Q: The target is a STAS-like domain-containing protein from Gammaproteobacteria: MMSITIDVASKFSPLPFGRYLTDGGNSGTRFREEVLKQALLESDEQITLDFSNVSIGVGSSFLEEAFGGLVRQGFKAEDILKRVKVTGGMSAYNSQVIRFVERAKLQYSKEQHATNC

The starting binder is a nanobody, numbered sequentially along its chain: DVQLVESGGGLVQPGGSLRLSCAASGRTFSIYVEGWFRQAPGKEREFIGAISLSSGSTYYALSEKGRFTISRDNSKNTLYLQMNSLRPEDTAVYYCAAIADGADDEIDRDYWGQGTLVTVSS

Computed backbone of the complex, before any changes:
């Protein structure tokens, strides 16, 4: 199994903060679009995101926008959870990512089953 | 349910100093990180520094270390940015931001103030 490790601090920012692009250049949306989605689309490799060198940690809004946002864009939750692992930083990050992907999956499924009636 | 209001901006000459304030109100006990950002016209919003309310530790963007100091008065729920040796390139709208536990979900919330303008010009 091939895998890659992405040092979030050096590849993105030591100071991730915020959810939306208007929150600044280190937001969860920017991370999703420029780092996470790129890595997922460029190969089938397993991806480890390493938060060890992030200075103040990340808020759950950052993680939800990055990972829940993939599901809202149509990425399969099962593929994300199989391919992406989170390490370093706080031990809770990996379980938060799992919860946010599962939560977004449930919301996406409800929207797919809802009709315009 | 957290409101942030910046104040203290204004016109200052190069080499001068200003202290910005950010008063927090509402559900302030849930805040655990606060920070300062700035945005010059036509540029992306830029991180200046932050404070962890749990540890009291401060963190600064490398380019601003030494001229700017972040502090907090916990009894007033007020974050400060002391800016010294100001230069024309420090001209920007300055924002404070906070991360707080959400009231109804498992997701932290990001809160932003409206900003205060600092103009450094002779």
């Amino acid at each position: 199994m091939m895998s890659i490790t992405i040092d979030v601090a050096s590849k993105f920012s030591p100071l991730p903060f915020g959810r939306y692009l208007t929150d600044g250049g280190n937001s969860g949306t920017r991370f999703r679009e420029e780092v996470l989605k790129q890595a997922l689309l460029e190969s089938d490799e397993q991806i480890t995101l390493d938060f060890s060198n992030v200075s103040i940690g990340v808020g759950s809004s950052f993680l939800e926008e990055a990972f829940g946002g993939l599901v809202r864009q149509g990425f399969k939750a099962e593929d994300i959870l199989k391919r992406v692992k989170v390490t370093g930083g706080m031990s809770a990050y990996n379980s938060q990512v799992i919860r946010f992907v599962e939560r977004a999956k449930l919301q996406y499924s409800k929207e797919q089953h809802a009709t315009n009636c | 349910d957290v409101q942030l209001v910046e104040s203290g901006g204004g016109l200052v000459q190069p080499g001068g100093s200003l202290r910005l304030s950010c008063a927090a109100s509402g559900r302030t006990f849930s805040i655990y990180v606060e920070g300062w950002f700035r945005q010059a016209p036509g540029k992306e919003r830029e991180f200046i520094g932050a404070i962890s309310l749990s540890s009291g530790s401060t963190y600064y963007a490398l380019s601003e270390k030494g001229r700017f100091t972040i502090s907090r008065d916990n009894s007033k729920n007020t974050l400060y940015l002391q800016m010294n040796s100001l230069r024309p390139e420090d001209t920007a709208v300055y924002y404070c931001a906070a991360i707080a536990d959400g009231a109804d979900d498992e997701i932290d919330r990001d809160y932003w103030g409206q900003g205060t303008l600092v103009t450094v010009s002779s």

A: None of these binders has been made or tested, so all structures and outcomes are predictions.

Q: The first trial swaps S to D at position 52, in the binder's CDR2, and I to Q at position 99, in CDR3. What happens?

A: Beforehand, S52 has no lasting contact and I99 rests against target F17. The pair ranks better and becomes the current lead. D52 only grazes target G57, while Q99 lies against target F17 and G59 and hydrogen bonds to the backbone of G18 and G57. An amide suits exposed backbone, though this trial cannot separate the swaps.

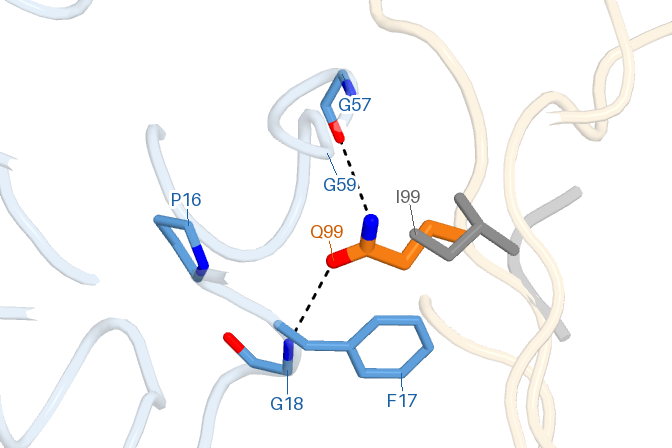
I to Q at position 99, with the old side chain gray, the new one orange, and target residues including F17, G18 and G57 blue. The close-ups each come from a single predicted structure, whose polar contacts are dashed; the description keeps to bonds found in a majority of the models.

Q: What about D to T at position 101 with D to W at position 108, both in CDR3?

A: D101 brushes target S60 and M90, while D108's contacts include salt bridges to target R19 and R103. This design ranks far worse. T101 holds no contact, and W108 sits against target G57, G59 and M90. Losing the salt bridges is a plausible cause, but neither swap is isolated.

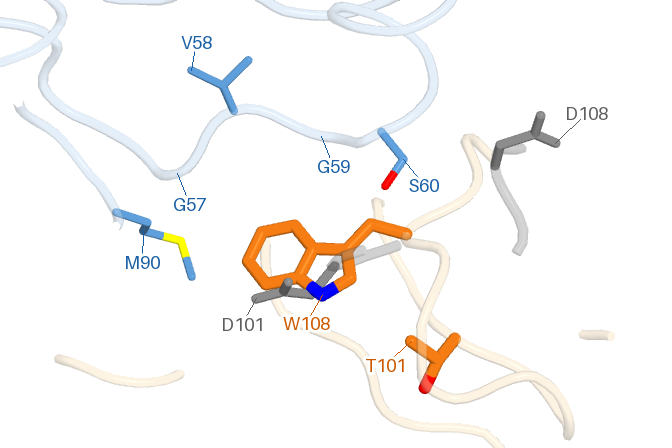
D to W at position 108 and D to T at position 101 near target G57, S60 and M90, with the old binder overlaid on the new pose.

Q: And Q to L at position 99 with D to W at position 101?

A: Q99 bonds to the target backbone at G18 and G57, and D101 is only loosely engaged. Together the swaps rank worse. L99 still touches target F17 and G59 but cannot make those bonds, and W101 finds no steady partner. Either could be responsible.

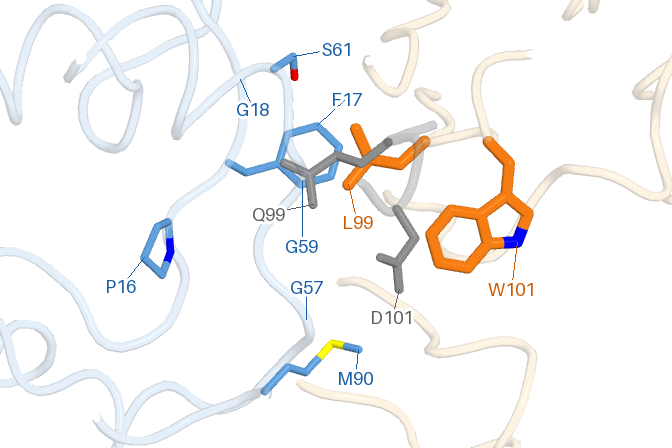
Q to L at position 99 and D to W at position 101, with target F17, G59 and M90.

Q: How does Q to E at position 99 fare alone?

A: It replaces the amide linking target G18 and G57, and it ranks worse. E99 keeps the G18 bond and adds one to target S61, but loses G57. Glutamate has nearly glutamine's shape, so the likely trouble is its charge or its inability to donate hydrogen bonds.

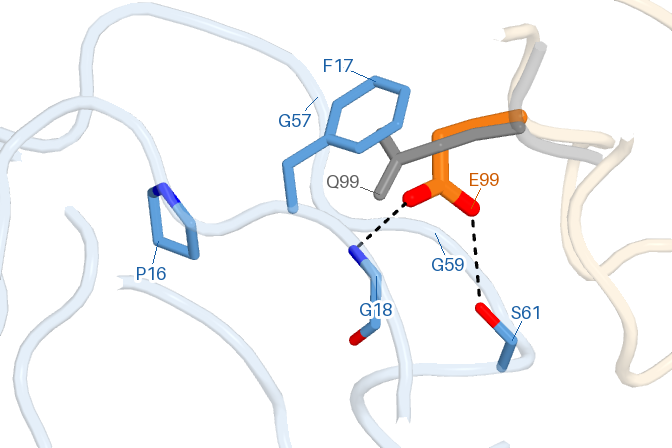
Q to E at position 99, with target G18, G57 and S61.

Q: What does D to T at position 110, in CDR3, do?

A: D110 hydrogen bonds to target S61 and the backbone of R19, despite sitting near the like-charged D23. With threonine the design ranks far worse. No reliable binding arrangement emerges, so there are no new contacts to read. The carboxylate may be an anchor that threonine cannot replace.

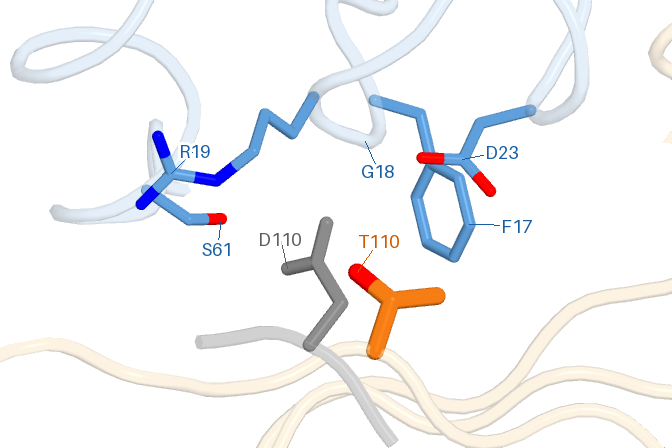
D to T at position 110, with target R19, D23 and S61.

Q: Suppose the starting residue returns, with Q to I at position 99?

A: Q99 touches target F17 and G59 and bonds to the nearby backbone. The reversal ranks far worse, leaving the binder's placement uncertain. Since D52 stays, glutamine clearly matters in this lead, perhaps because a branched, nonpolar side chain fits poorly against polar backbone.

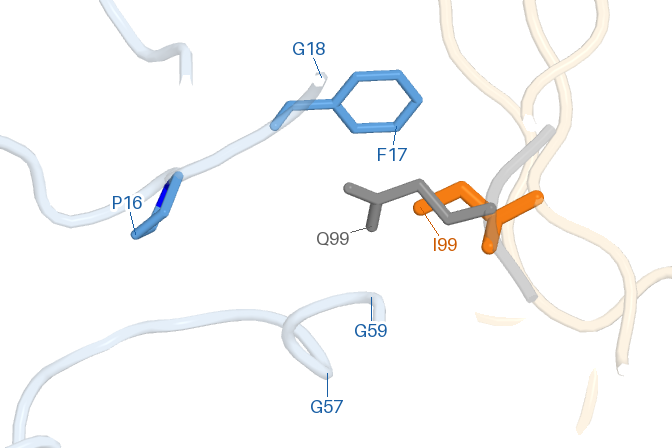
Q to I at position 99, with target F17, G18 and G57.

Q: What comes of D to I at position 101?

A: The aspartate only skims target S60 and M90. Isoleucine ranks better and joins the current lead. I101 nestles against target G57, V58 and M90, and binder G102 gains a backbone bond to target S60, although Q99 loses its bond to target G57. A hydrophobic side chain probably suits the valine and methionine better than a charge does.

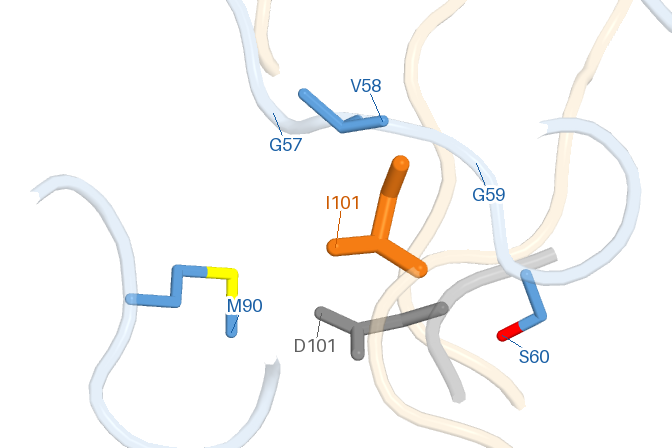
D to I at position 101, with target G57, V58 and M90.

Q: On that lead, what about Q to A at position 99?

A: Here Q99 touches target F17 and G59 and bonds to the G18 backbone. The ranking is about the same, so glutamine stays. A99 keeps only the F17 contact. Glutamine's bonds thus seem dispensable in this lead, and the site may tolerate a small residue more readily than charge or nonpolar bulk.

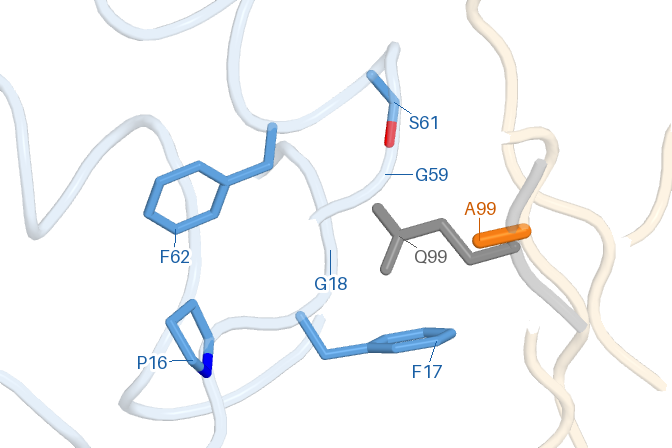
Q to A at position 99, with target F17, G18 and G59.

Q: And D to S at position 110?

A: In this lead D110 hydrogen bonds to target S61. Serine ranks far worse. It loses that bond and merely grazes target G18, while binder Q99 loses its own bond to G18. As with threonine, a short hydroxyl side chain appears to be no substitute for the carboxylate.

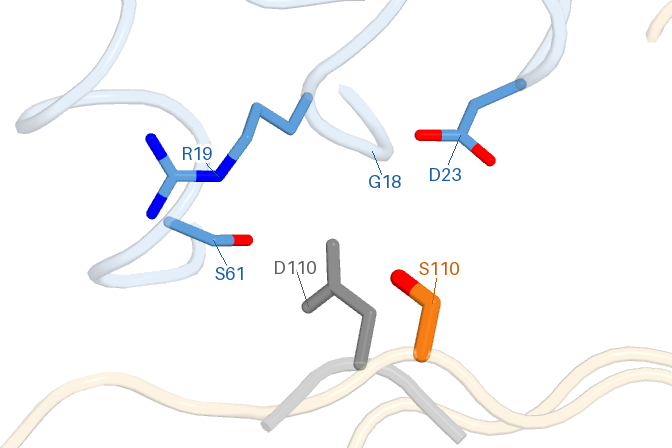
D to S at position 110, with target G18, R19 and S61.

Q: How about G to P at position 102, in CDR3?

A: G102 bonds through its backbone to target S60. Proline ranks about level, and the lead is unchanged. It gives up that bond but meets target Y93 and Q96, while binder I107 picks up a backbone bond to S60. The gains and losses may cancel.

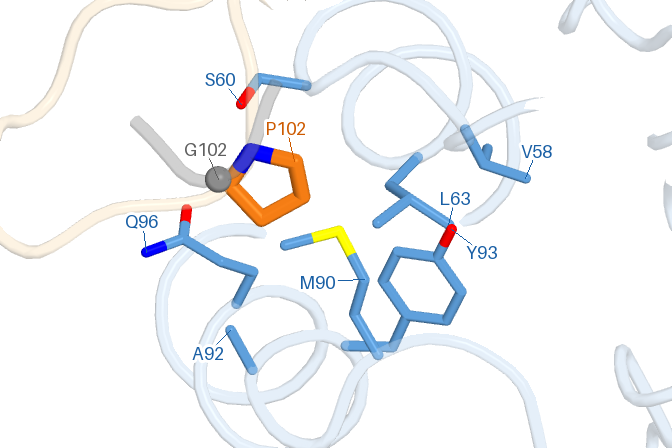
G to P at position 102, with target S60, Y93 and Q96.

Q: What happens with G to Q at position 102?

A: Glycine's contact is again the backbone bond to target S60. The design ranks about the same and is not kept. Q102 preserves that bond, and its side chain adds no contact, which suggests the side chain matters little here.

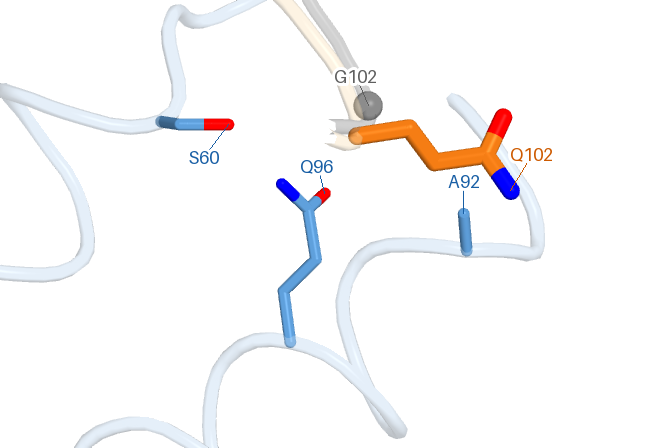
G to Q at position 102, with target S60, A92 and Q96.

Q: In CDR1, what does V to L at position 33 do?

A: V33 sits against target F17, I56 and G57. The ranking hardly moves, so valine remains. L33 loses G57 but still covers F17 and I56, and either aliphatic residue seems adequate for this hydrophobic patch.

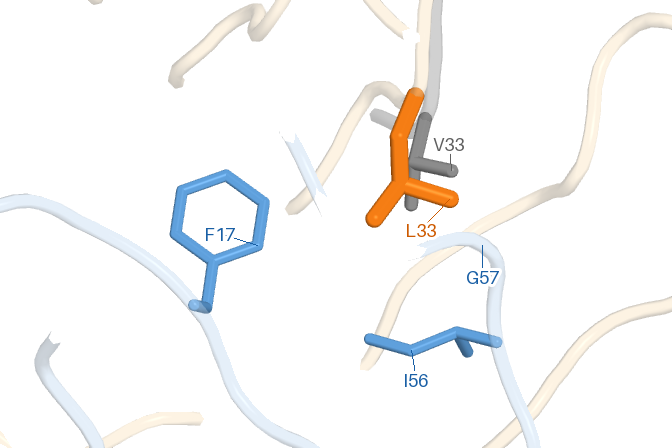
V to L at position 33, with target F17, I56 and G57.

Q: And I to E at position 101?

A: I101 lies against target G57, V58 and M90. Glutamate ranks worse and makes no lasting contact. Together with the earlier aspartate, this suggests that an acid is a poor match for that largely nonpolar surface.

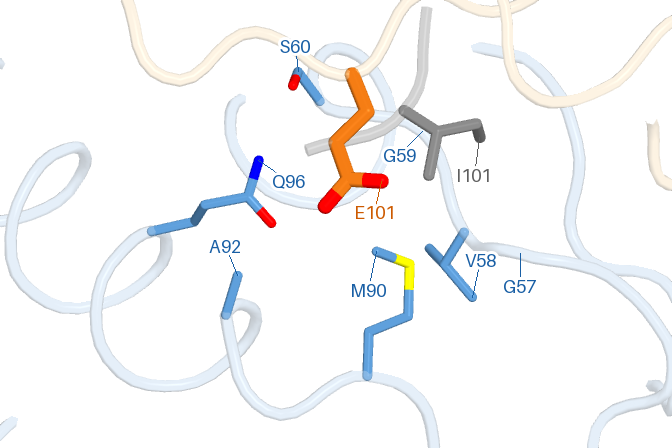
I to E at position 101, with target G57, V58 and M90.

Q: Next door in CDR3, what about A to Y at position 100?

A: A100 shares a backbone-to-backbone hydrogen bond with target S60. Tyrosine ranks better and is carried into the current lead. Y100 keeps that bond, but its ring adds no contact. Binder Q99 gains bonds to the target backbone at P16 and G57, while I101 loses target V58 and M90. The tyrosine may reshape the loop, though its own contacts do not explain the gain.

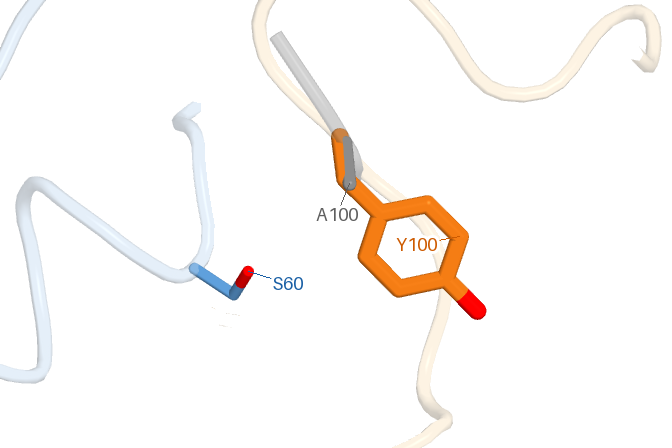
A to Y at position 100, with target S60.

Q: What follows from T to P at position 58, in CDR2, with Q to F at position 99?

A: T58 has no stable contact, whereas Q99 now bonds to the backbone of target P16, G18 and G57. The pair ranks far worse. P58 is also unengaged, and F99 presses on target F17 and G18 without those bonds. Nonpolar bulk at 99 may again be the problem, but proline could also distort CDR2.

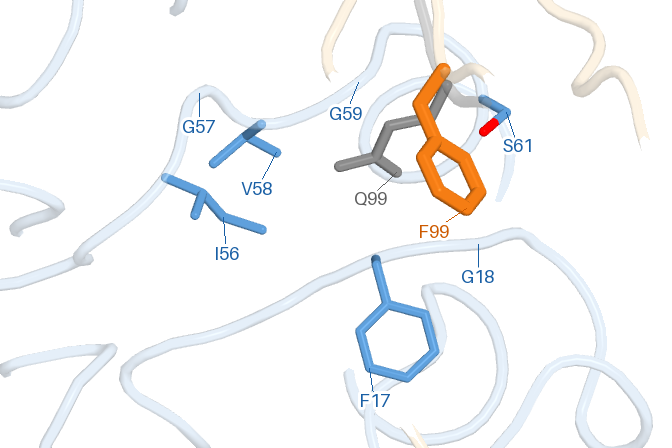
Q to F at position 99, with target F17, G18 and G57.

Q: How does D to G at position 105, in CDR3, turn out?

A: D105 forms a salt bridge with target R99 and a backbone bond to target R103. The swap ranks worse. G105 retains only the backbone bond, so the cost probably comes from the missing charge pair, or from a floppier loop.

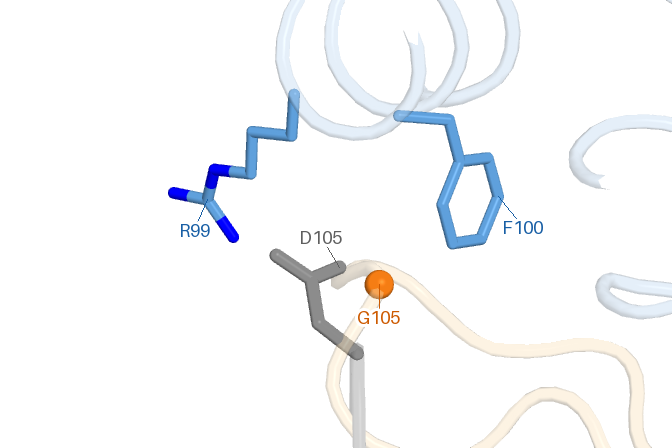
D to G at position 105, with target R99 and F100.

Q: What about Y to Q at position 59, in CDR2?

A: Y59 leans on target L15, S55 and I56 and bonds to the S55 backbone. Glutamine ranks about even, and tyrosine stays. Q59 keeps contact with L15 and S55, while binder D52 now meets target I56, possibly offsetting the loss.

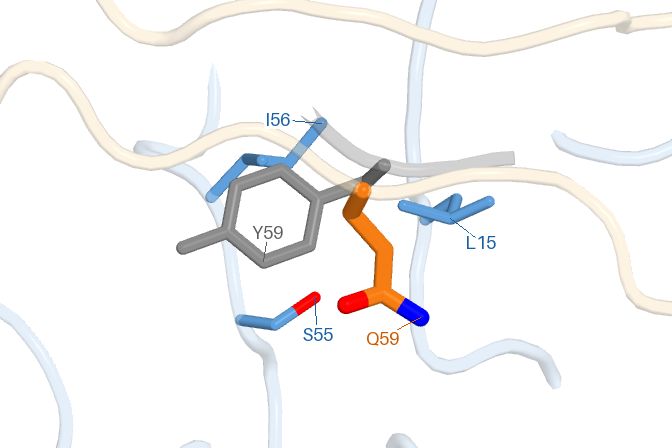
Y to Q at position 59, with target L15, S55 and I56.

Q: And I to L at position 101 with D to L at position 110?

A: I101 touches target G57, and D110 bonds to target S61 and the R19 backbone. This combination ranks far worse, with no trustworthy model of the complex. The earlier swaps at 110 make the lost aspartate the likelier cause, though L101 may contribute.

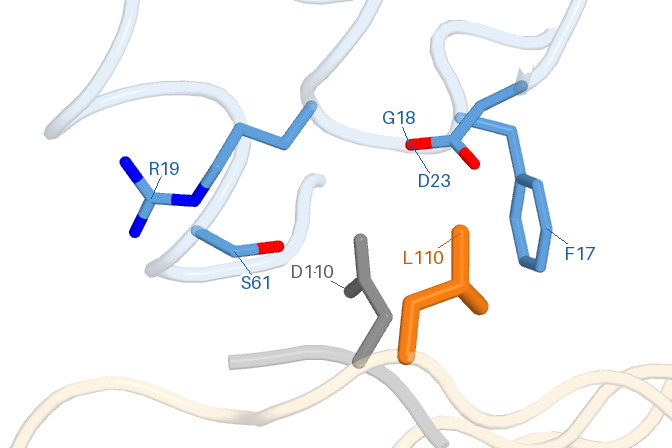
D to L at position 110, with target R19, D23 and S61.

Q: Which design ranks best overall?

A: It carries S to D at position 52, I to Q at position 99, A to Y at position 100 and D to I at position 101, and it ranks far better than the start, with a confidently predicted interface: DVQLVESGGGLVQPGGSLRLSCAASGRTFSIYVEGWFRQAPGKEREFIGAIDLSSGSTYYALSEKGRFTISRDNSKNTLYLQMNSLRPEDTAVYYCAAQYIGADDEIDRDYWGQGTLVTVSS

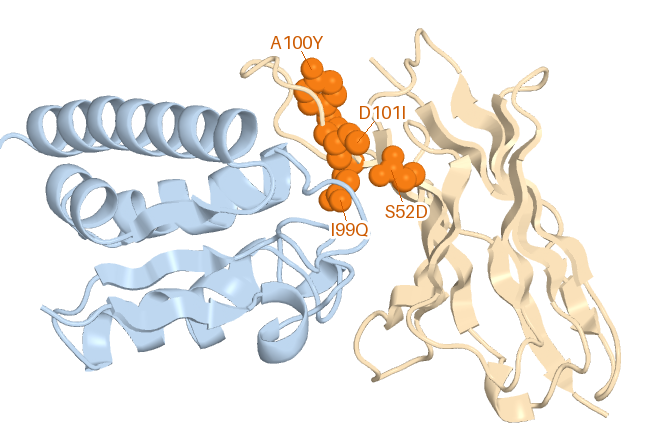
The whole final complex, with the target pale blue, the binder pale orange and the side chains that differ from the start as orange spheres.

Q: What does this target want from a binder?

A: The predictions favor a CDR3 that pairs with the target's exposed backbone and arginines. On the binder, that means aspartate at 110 for target R19 and S61, at 105 for target R99, and probably at 108 for target R19 and R103. Position 99 prefers neutral glutamine, with alanine tolerated. Isoleucine beats an acid at 101, and tyrosine beats alanine at 100 for unclear reasons.

Around these, binder V33, F37, F47 and Y59 cover the target's hydrophobic L15, F17 and I56, and the swaps tried at 33, 59 and 102 make little difference. The predictions argue against removing those CDR3 aspartates, placing an acid at 99 or 101, or putting a large nonpolar side chain at 99.